# Side-chain replacements in a minibinder for a Hoeflea general stress protein

The target was the general stress protein FMN-binding split barrel domain-containing protein from Hoeflea.

Target sequence: MTQIDRNHVWDMIEDMRVCMLVTWDGSRQSARPMGPMPIRDENAIYFFTDVKAEKDDQIREFPIVTLAYVDTSNNDYVSLTGTATLTNDRRKIEQLWSPVMKTWWEDAHDENIRLIKVVPEDAQAWDGPGGLVASVKMAAAAAGMGEVDLGESAKVKM

Starting binder sequence: SLEKQRALVNLFALDFIYEFMIKALEEEIKIVEQAIERVENSENKNKALLKFLYKLKKILEDFLQETKDSLKEAQRQIRILMQ

Co-folded model of the target and the binder:
Amino acid sequence: MTQIDRNHVWDMIEDMRVCMLVTWDGSRQSARPMGPMPIRDENAIYFFTDVKAEKDDQIREFPIVTLAYVDTSNNDYVSLTGTATLTNDRRKIEQLWSPVMKTWWEDAHDENIRLIKVVPEDAQAWDGPGGLVASVKMAAAAAGMGEVDLGESAKVKM
Amino acid sequence: SLEKQRALVNLFALDFIYEFMIKALEEEIKIVEQAIERVENSENKNKALLKFLYKLKKILEDFLQETKDSLKEAQRQIRILMQ
Repeated sequence: MTQIDRNHVWDMIEDMRVCMLVTWDGSRQSARPMGPMPIRDENAIYFFTDVKAEKDDQIREFPIVTLAYVDTSNNDYVSLTGTATLTNDRRKIEQLWSPVMKTWWEDAHDENIRLIKVVPEDAQAWDGPGGLVASVKMAAAAAGMGEVDLGESAKVKM
Repeated sequence: SLEKQRALVNLFALDFIYEFMIKALEEEIKIVEQAIERVENSENKNKALLKFLYKLKKILEDFLQETKDSLKEAQRQIRILMQ
């Protein structure tokens, strides 16, 4: 079995820009894509959320969550379970703010902004063994297939 | 219970991950199969390359089967806990 330690998990999630946040809604699981902000020194992963979001009530009642990270291009996967809390820490919100957030809020002072703070407790990770993606690409090249695209992109004419 | 809820959110994350892993592995296997076909159909059948390609295919197939087995177990555990 591949030996993966805590630092390796942090290395992986710091390179991943999106995860699925899995919560419990009282009767079933619920999941949505979120943008994680991992802070290794704090042993925490932060997410921006809106005070009106339905997942906030779910977290308040059932604070155990799982973050599912998927990167099929590199065959990197992480399942990370931890305890989530909601916070209105204005200093932390301003510290973590970036211009990309203007898609959702005008600036960091928007009163509706909240943070979800996840403290990791355990994780399972798959770092594609022995560079399998690279091996498949090299195999295709050796067979004269040219460069293969293991991540599919579609060009759509409108 | 909290333990049941913790298990369910973890199992759903695993189910989600395994489904993506399976799709990626199936695509990788298809590419290796195409490579094998091209080398086998070439005038100069590179024997060392074919041996490597079949070994790589076996590695991918074993990982795919392991992942499928893990998905089945996760789904079984979900059904038990949702009873």

All structures and binding changes here were computed predictions, not measurements.

## 1. Gln5→Ile/Glu27→Gly

Gln5→Ile/Glu27→Gly, in the binder's first helix, improved predicted binding. Like glutamine, Ile5 rested against target Trp24 and Phe62, and its hydrocarbon side chain may have suited those rings better. Position 27 had no lasting target contact before or after. Neither replacement was tested alone, and both were carried forward.

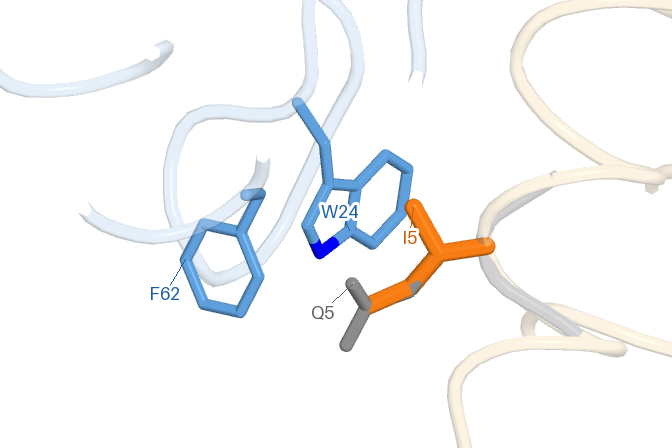
Gln5→Ile beside target Trp24 and Phe62, with the old side chain gray, the new one orange and target residues blue. Throughout, dashed lines are the polar contacts of just the one model drawn; the text counts only contacts that most of the models share.

## 2. Tyr18→Asn/Arg38→Lys

With Tyr18→Asn/Arg38→Lys, the binder was predicted to hold the target more loosely than the best design so far. Tyr18 had lain against target Trp126, while Arg38 had touched target Met145 and hydrogen-bonded to the backbone of Gly144. Neither new residue kept a consistent contact, so either loss could have mattered. The pair was dropped.

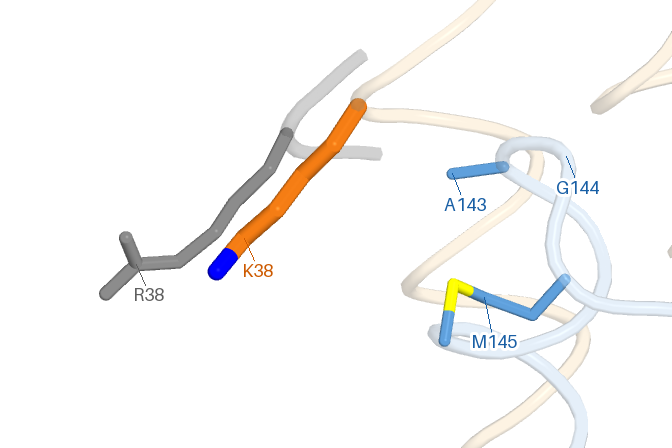
Arg38→Lys near target Ala143, Gly144 and Met145.

## 3. Tyr18→Val

The interface after Tyr18→Val was predicted to be less stable, and tyrosine stayed. Valine, like asparagine, lost the contact with target Trp126. Since a polar and a nonpolar replacement both fell short, this first-helix position probably needed the reach and broad face of a ring.

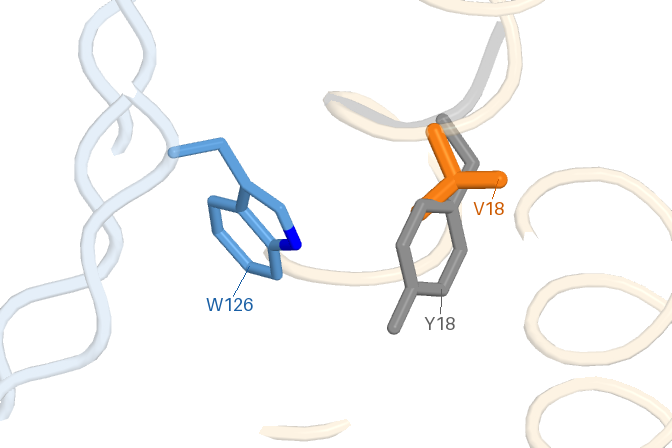
Tyr18→Val beside target Trp126.

## 4. Ala24→Gln

Ala24→Gln left the binder's expected potency about level with the best design so far. Alanine had sat against Thr72 in a target loop. Glutamine only grazed target Thr72, Asn75, Tyr77, Val133 and Leu150, and binder Glu28 lost its hydrogen bond to Asn75. The longer side chain apparently offered no net benefit and was not kept.

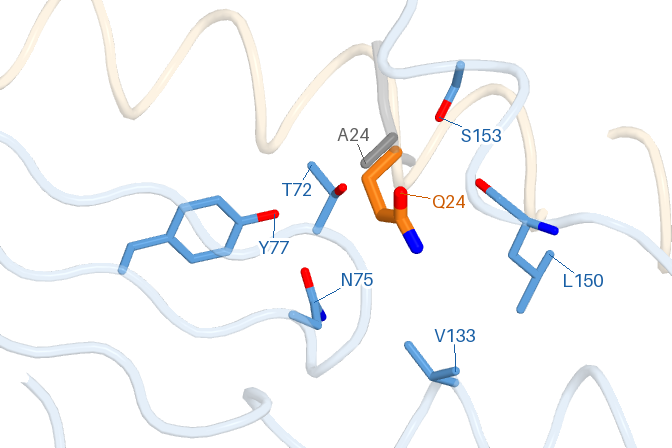
Ala24→Gln among target Thr72, Asn75, Tyr77, Val133, Leu150 and Ser153.

## 5. Phe12→Tyr

Bearing Phe12→Tyr, the binder had essentially unchanged predicted binding strength. Either ring leaned from the first helix onto target Gln29, and the added hydroxyl found no hydrogen-bond partner on the target. Phenylalanine was retained.

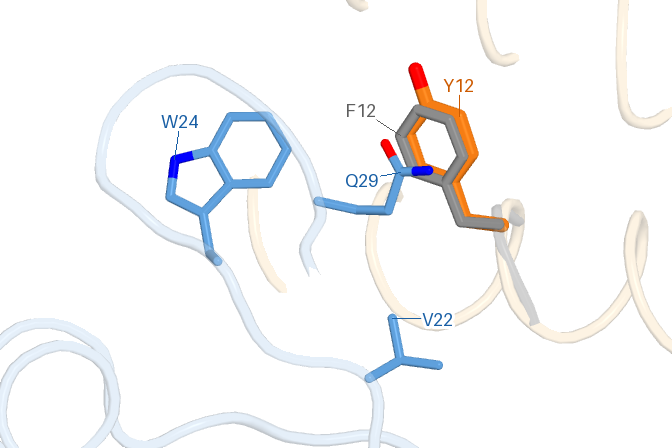
Phe12→Tyr near target Val22, Trp24 and Gln29.

## 6. Leu14→Ala/Glu28→Tyr/Leu60→Ile

Leu14→Ala/Glu28→Tyr/Leu60→Ile gave a likely better binder in the prediction and became the best design so far. Glu28 had hydrogen-bonded to target Asn75 and touched Val136. Tyr28 instead bonded to the backbone of target Thr72 and nestled against Asn75, Leu132 and Leu150, a setting plausibly suited to a nonpolar ring with a polar tip.

Ala14 gave up leucine's contact with target Trp126, while Ile60, in the second helix, kept the one with target Leu132. Nearby, binder Ile59 gained target Pro129, and binder Phe63 gained Gly128. No single replacement could be credited.

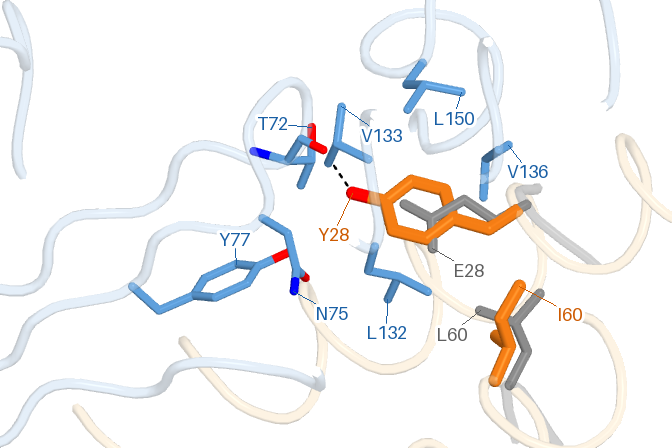
Glu28→Tyr and Leu60→Ile with target Thr72, Asn75, Tyr77, Leu132, Val133, Val136 and Leu150.

## 7. Met21→Phe/Leu49→Phe

Met21→Phe/Leu49→Phe severely impaired predicted binding and was rejected. Met21 had touched both Tyr77 and Trp126 on the target's strands, but phenylalanine kept only Tyr77. Binder Ile59 also lost target Pro129.

In the second helix, Phe49 added target Ala139 and Ala143 to leucine's contact with Ala142, and binder Tyr28 picked up target Val136. Extra contacts thus did not ensure a better fit. A rigid ring may have sat poorly at position 21, although the two replacements were not separated.

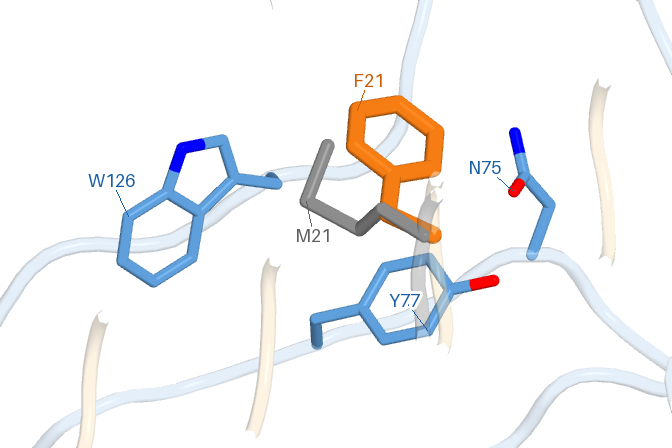
Met21→Phe near target Asn75, Tyr77 and Trp126.

## 8. Phe16→Met

With Phe16→Met, the binder was predicted to bind about as tightly as the best design so far. The ring in the first helix had covered target Met20, Ala68 and Val70, whereas methionine met only Met20. The contacts did not explain why this loss was tolerated. Phenylalanine stayed.

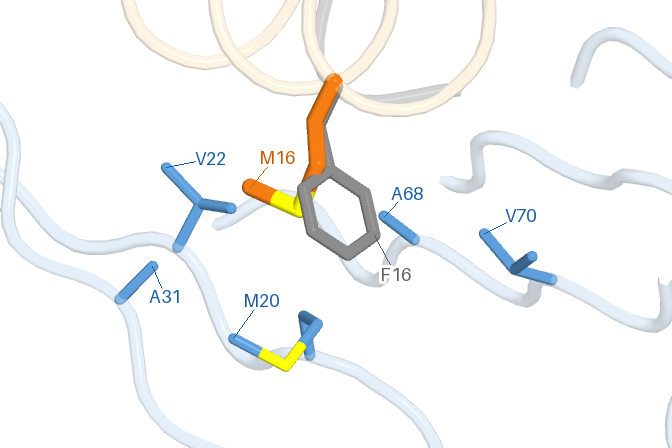
Phe16→Met with target Met20, Val22, Ala31, Ala68 and Val70.

## 9. Met21→Val/Tyr28→Ser/Phe63→Ile

After Met21→Val/Tyr28→Ser/Phe63→Ile, the modelled interface was far less stable, and the variant was discarded. Val21 kept target Tyr77 but lost Trp126. Ser28 gave up tyrosine's hydrogen bond and packing, merely brushing target Val136 and Leu150. Ile63 lost target Gly128 and Pro129.

Binder Ala24 and Ile59 also parted from target Thr72 and Pro129, respectively. Shrinking these side chains together probably left gaps, but the share of each was unknown.

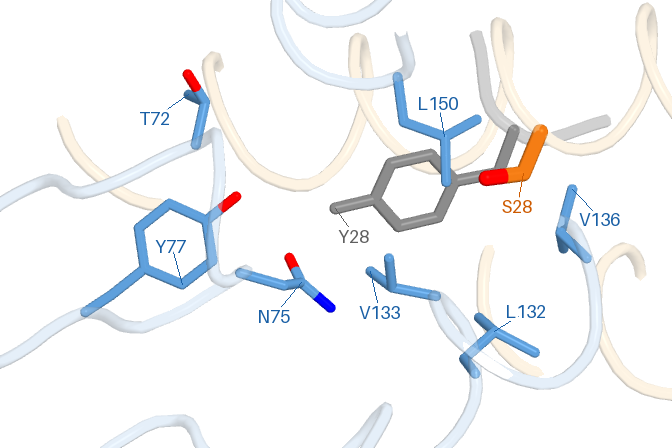
Tyr28→Ser amid target Thr72, Asn75, Tyr77, Leu132, Val133, Val136 and Leu150.

## 10. Ala14→Glu/Gly27→Glu

Ala14→Glu/Gly27→Glu left the binder about as potent, by prediction, as the best design so far. Neither old residue had engaged the target. Glu14 skimmed target Gln124 and Trp126, while Glu27 touched target Gly151 and hydrogen-bonded to its backbone and to Ser153. Such bonds may only have repaid the cost of taking a charged group away from water. Neither replacement was kept.

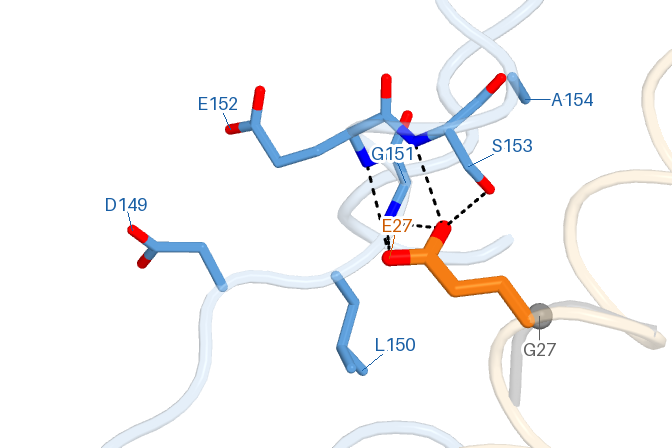
Gly27→Glu beside target Asp149, Leu150, Gly151, Glu152, Ser153 and Ala154.

## 11. Phe63→Tyr

Carrying Phe63→Tyr, the binder was predicted to bind more strongly, and this variant became the best design so far. Both rings lay against the target loop at Gly128 and Pro129, where a flat side chain could cover backbone and proline. No new hydrogen bond to the target appeared, so the contacts left the gain unexplained.

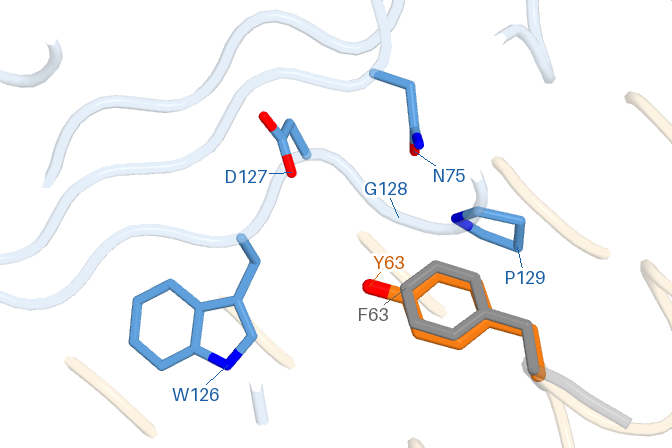
Phe63→Tyr near target Asn75, Trp126, Asp127, Gly128 and Pro129.

## 12. Met21→Arg

Met21→Arg made a much poorer predicted binder than the best design so far and was dropped. Arginine still touched target Tyr77 and Trp126, but the backbone hydrogen bond between binder Asn10 and target Thr66 disappeared. Binder Arg38 lost target Ala143, and binder Ile59 lost Pro129.

This lone replacement showed that position 21 was sensitive. Together with the phenylalanine and valine variants, it suggested that the site preferred a long, flexible, uncharged side chain.

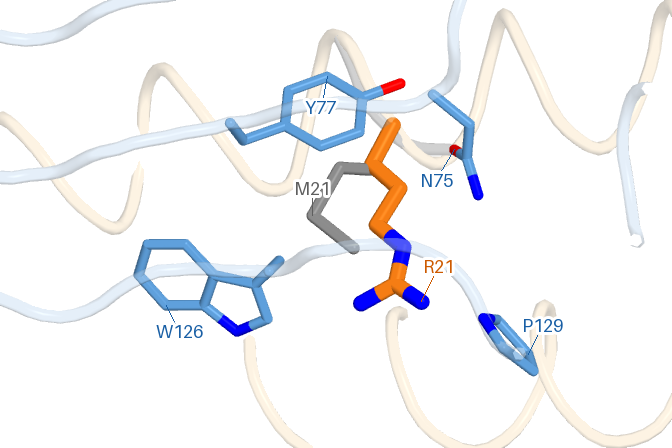
Met21→Arg with target Asn75, Tyr77, Trp126 and Pro129.

## 13. Leu8→Val/Phe20→Tyr/Leu49→Met

Leu8→Val/Phe20→Tyr/Leu49→Met hardly moved predicted binding and was not adopted. Val8 still met target Trp24, Met49 still met Ala142, and Tyr20 kept Val70 while adding Val156. Binder Phe12 gained target Val22, and binder Asn10 lost its backbone hydrogen bond with target Thr66. These conservative changes seemed to preserve the nonpolar packing, though opposing effects could have cancelled.

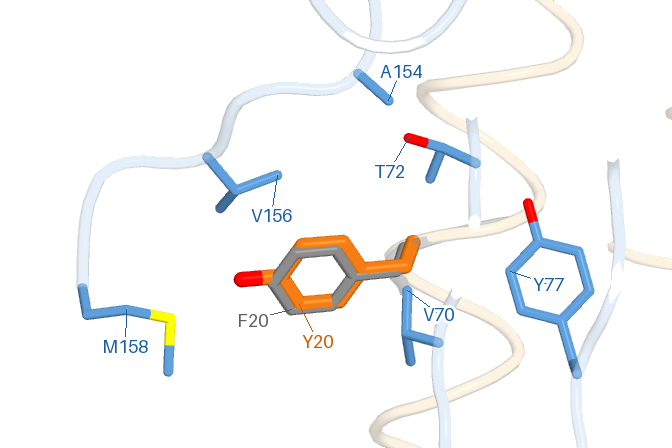
Phe20→Tyr near target Val70, Thr72, Tyr77, Ala154, Val156 and Met158.

## 14. Ile5→His/Val9→Thr/Asn10→Lys

With Ile5→His/Val9→Thr/Asn10→Lys, the binder was expected to bind much like the best design so far, which remained in place. His5 kept target Trp24 but traded Phe62 for Ile64, hydrogen-bonding to that residue's backbone. Thr9 exchanged valine's packing against target Val22, Thr23, Trp24 and Thr66 for a hydrogen bond to Thr66.

Lys10 lost asparagine's hydrogen bonds with target Thr66 and Thr81, but touched Thr81 and formed a salt bridge with Asp122. The new polar interactions apparently balanced what was lost.

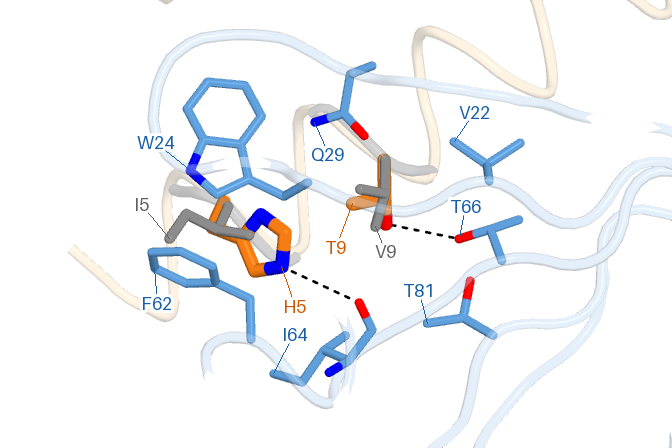
Val9→Thr and Ile5→His with target Val22, Trp24, Gln29, Phe62, Ile64, Thr66 and Thr81.

## 15. Ile17→Tyr

Ile17→Tyr made the predicted interface far less stable and was rejected. Isoleucine had fitted among Ala68, Tyr77, Ser79 and Trp126 on the target's strands. The variant could not be placed reliably on the target, so its contacts were unknown. Tyrosine was plausibly too bulky for that space.

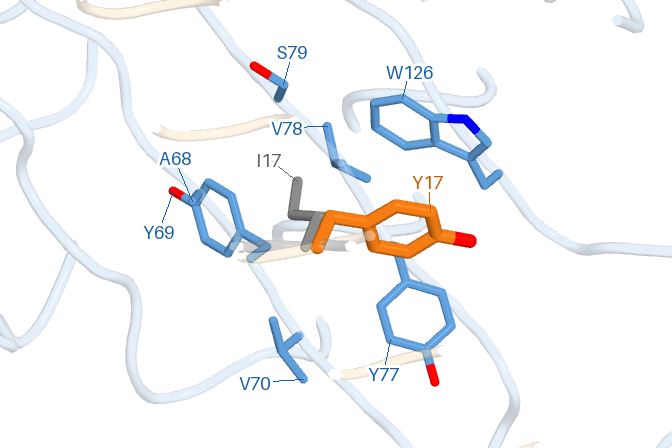
Ile17→Tyr, overlaid on the earlier design's pose, with target Ala68, Tyr69, Val70, Tyr77, Val78, Ser79 and Trp126.

## The final design and what the predictions favored

The best design overall was variant 11, carrying Gln5→Ile/Leu14→Ala/Glu27→Gly/Glu28→Tyr/Leu60→Ile/Phe63→Tyr. Its predicted binding was far better than that of the starting design, and its interface was modelled with confidence.

Final binder sequence: SLEKIRALVNLFAADFIYEFMIKALEGYIKIVEQAIERVENSENKNKALLKFLYKLKKIIEDYLQETKDSLKEAQRQIRILMQ

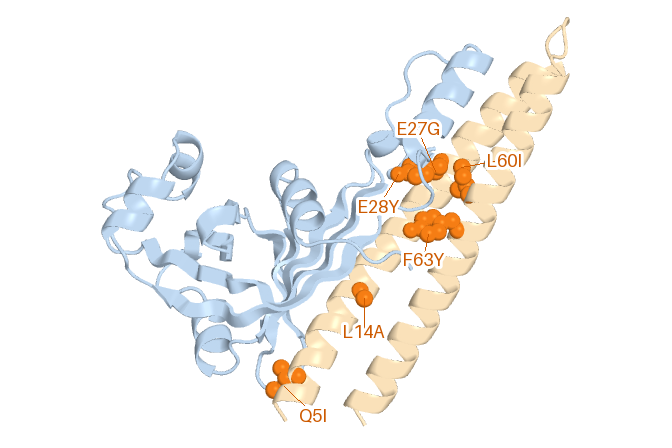
The final complex, with the target pale blue, the binder pale orange and side chains that differ from the start as orange spheres.

Around target Tyr77 and Trp126, the predictions favored a compact hydrophobic residue at binder position 17, an aromatic ring at 18 and methionine at 21. Tyrosine was favored at binder position 63, against target Gly128 and Pro129. Binder Tyr28, bridging target Thr72 and the nearby leucines, and binder Ile5, beside target Trp24, each belonged to an improved combination.

The modelled interface also retained salt bridges from binder Arg6 to target Glu121 and Asp122, and a hydrogen bond from binder Arg38 to the backbone of target Gly144. Nonpolar second-helix residues covered the target between Leu132 and Ala142. Binder positions 12, 16 and 24 tolerated the replacements tried, and added hydrogen bonds did not reliably help.

The predictions argued against bulk at binder position 17, short side chains at 18, a charged replacement for Met21, and shrinking positions 21, 28 and 63 together.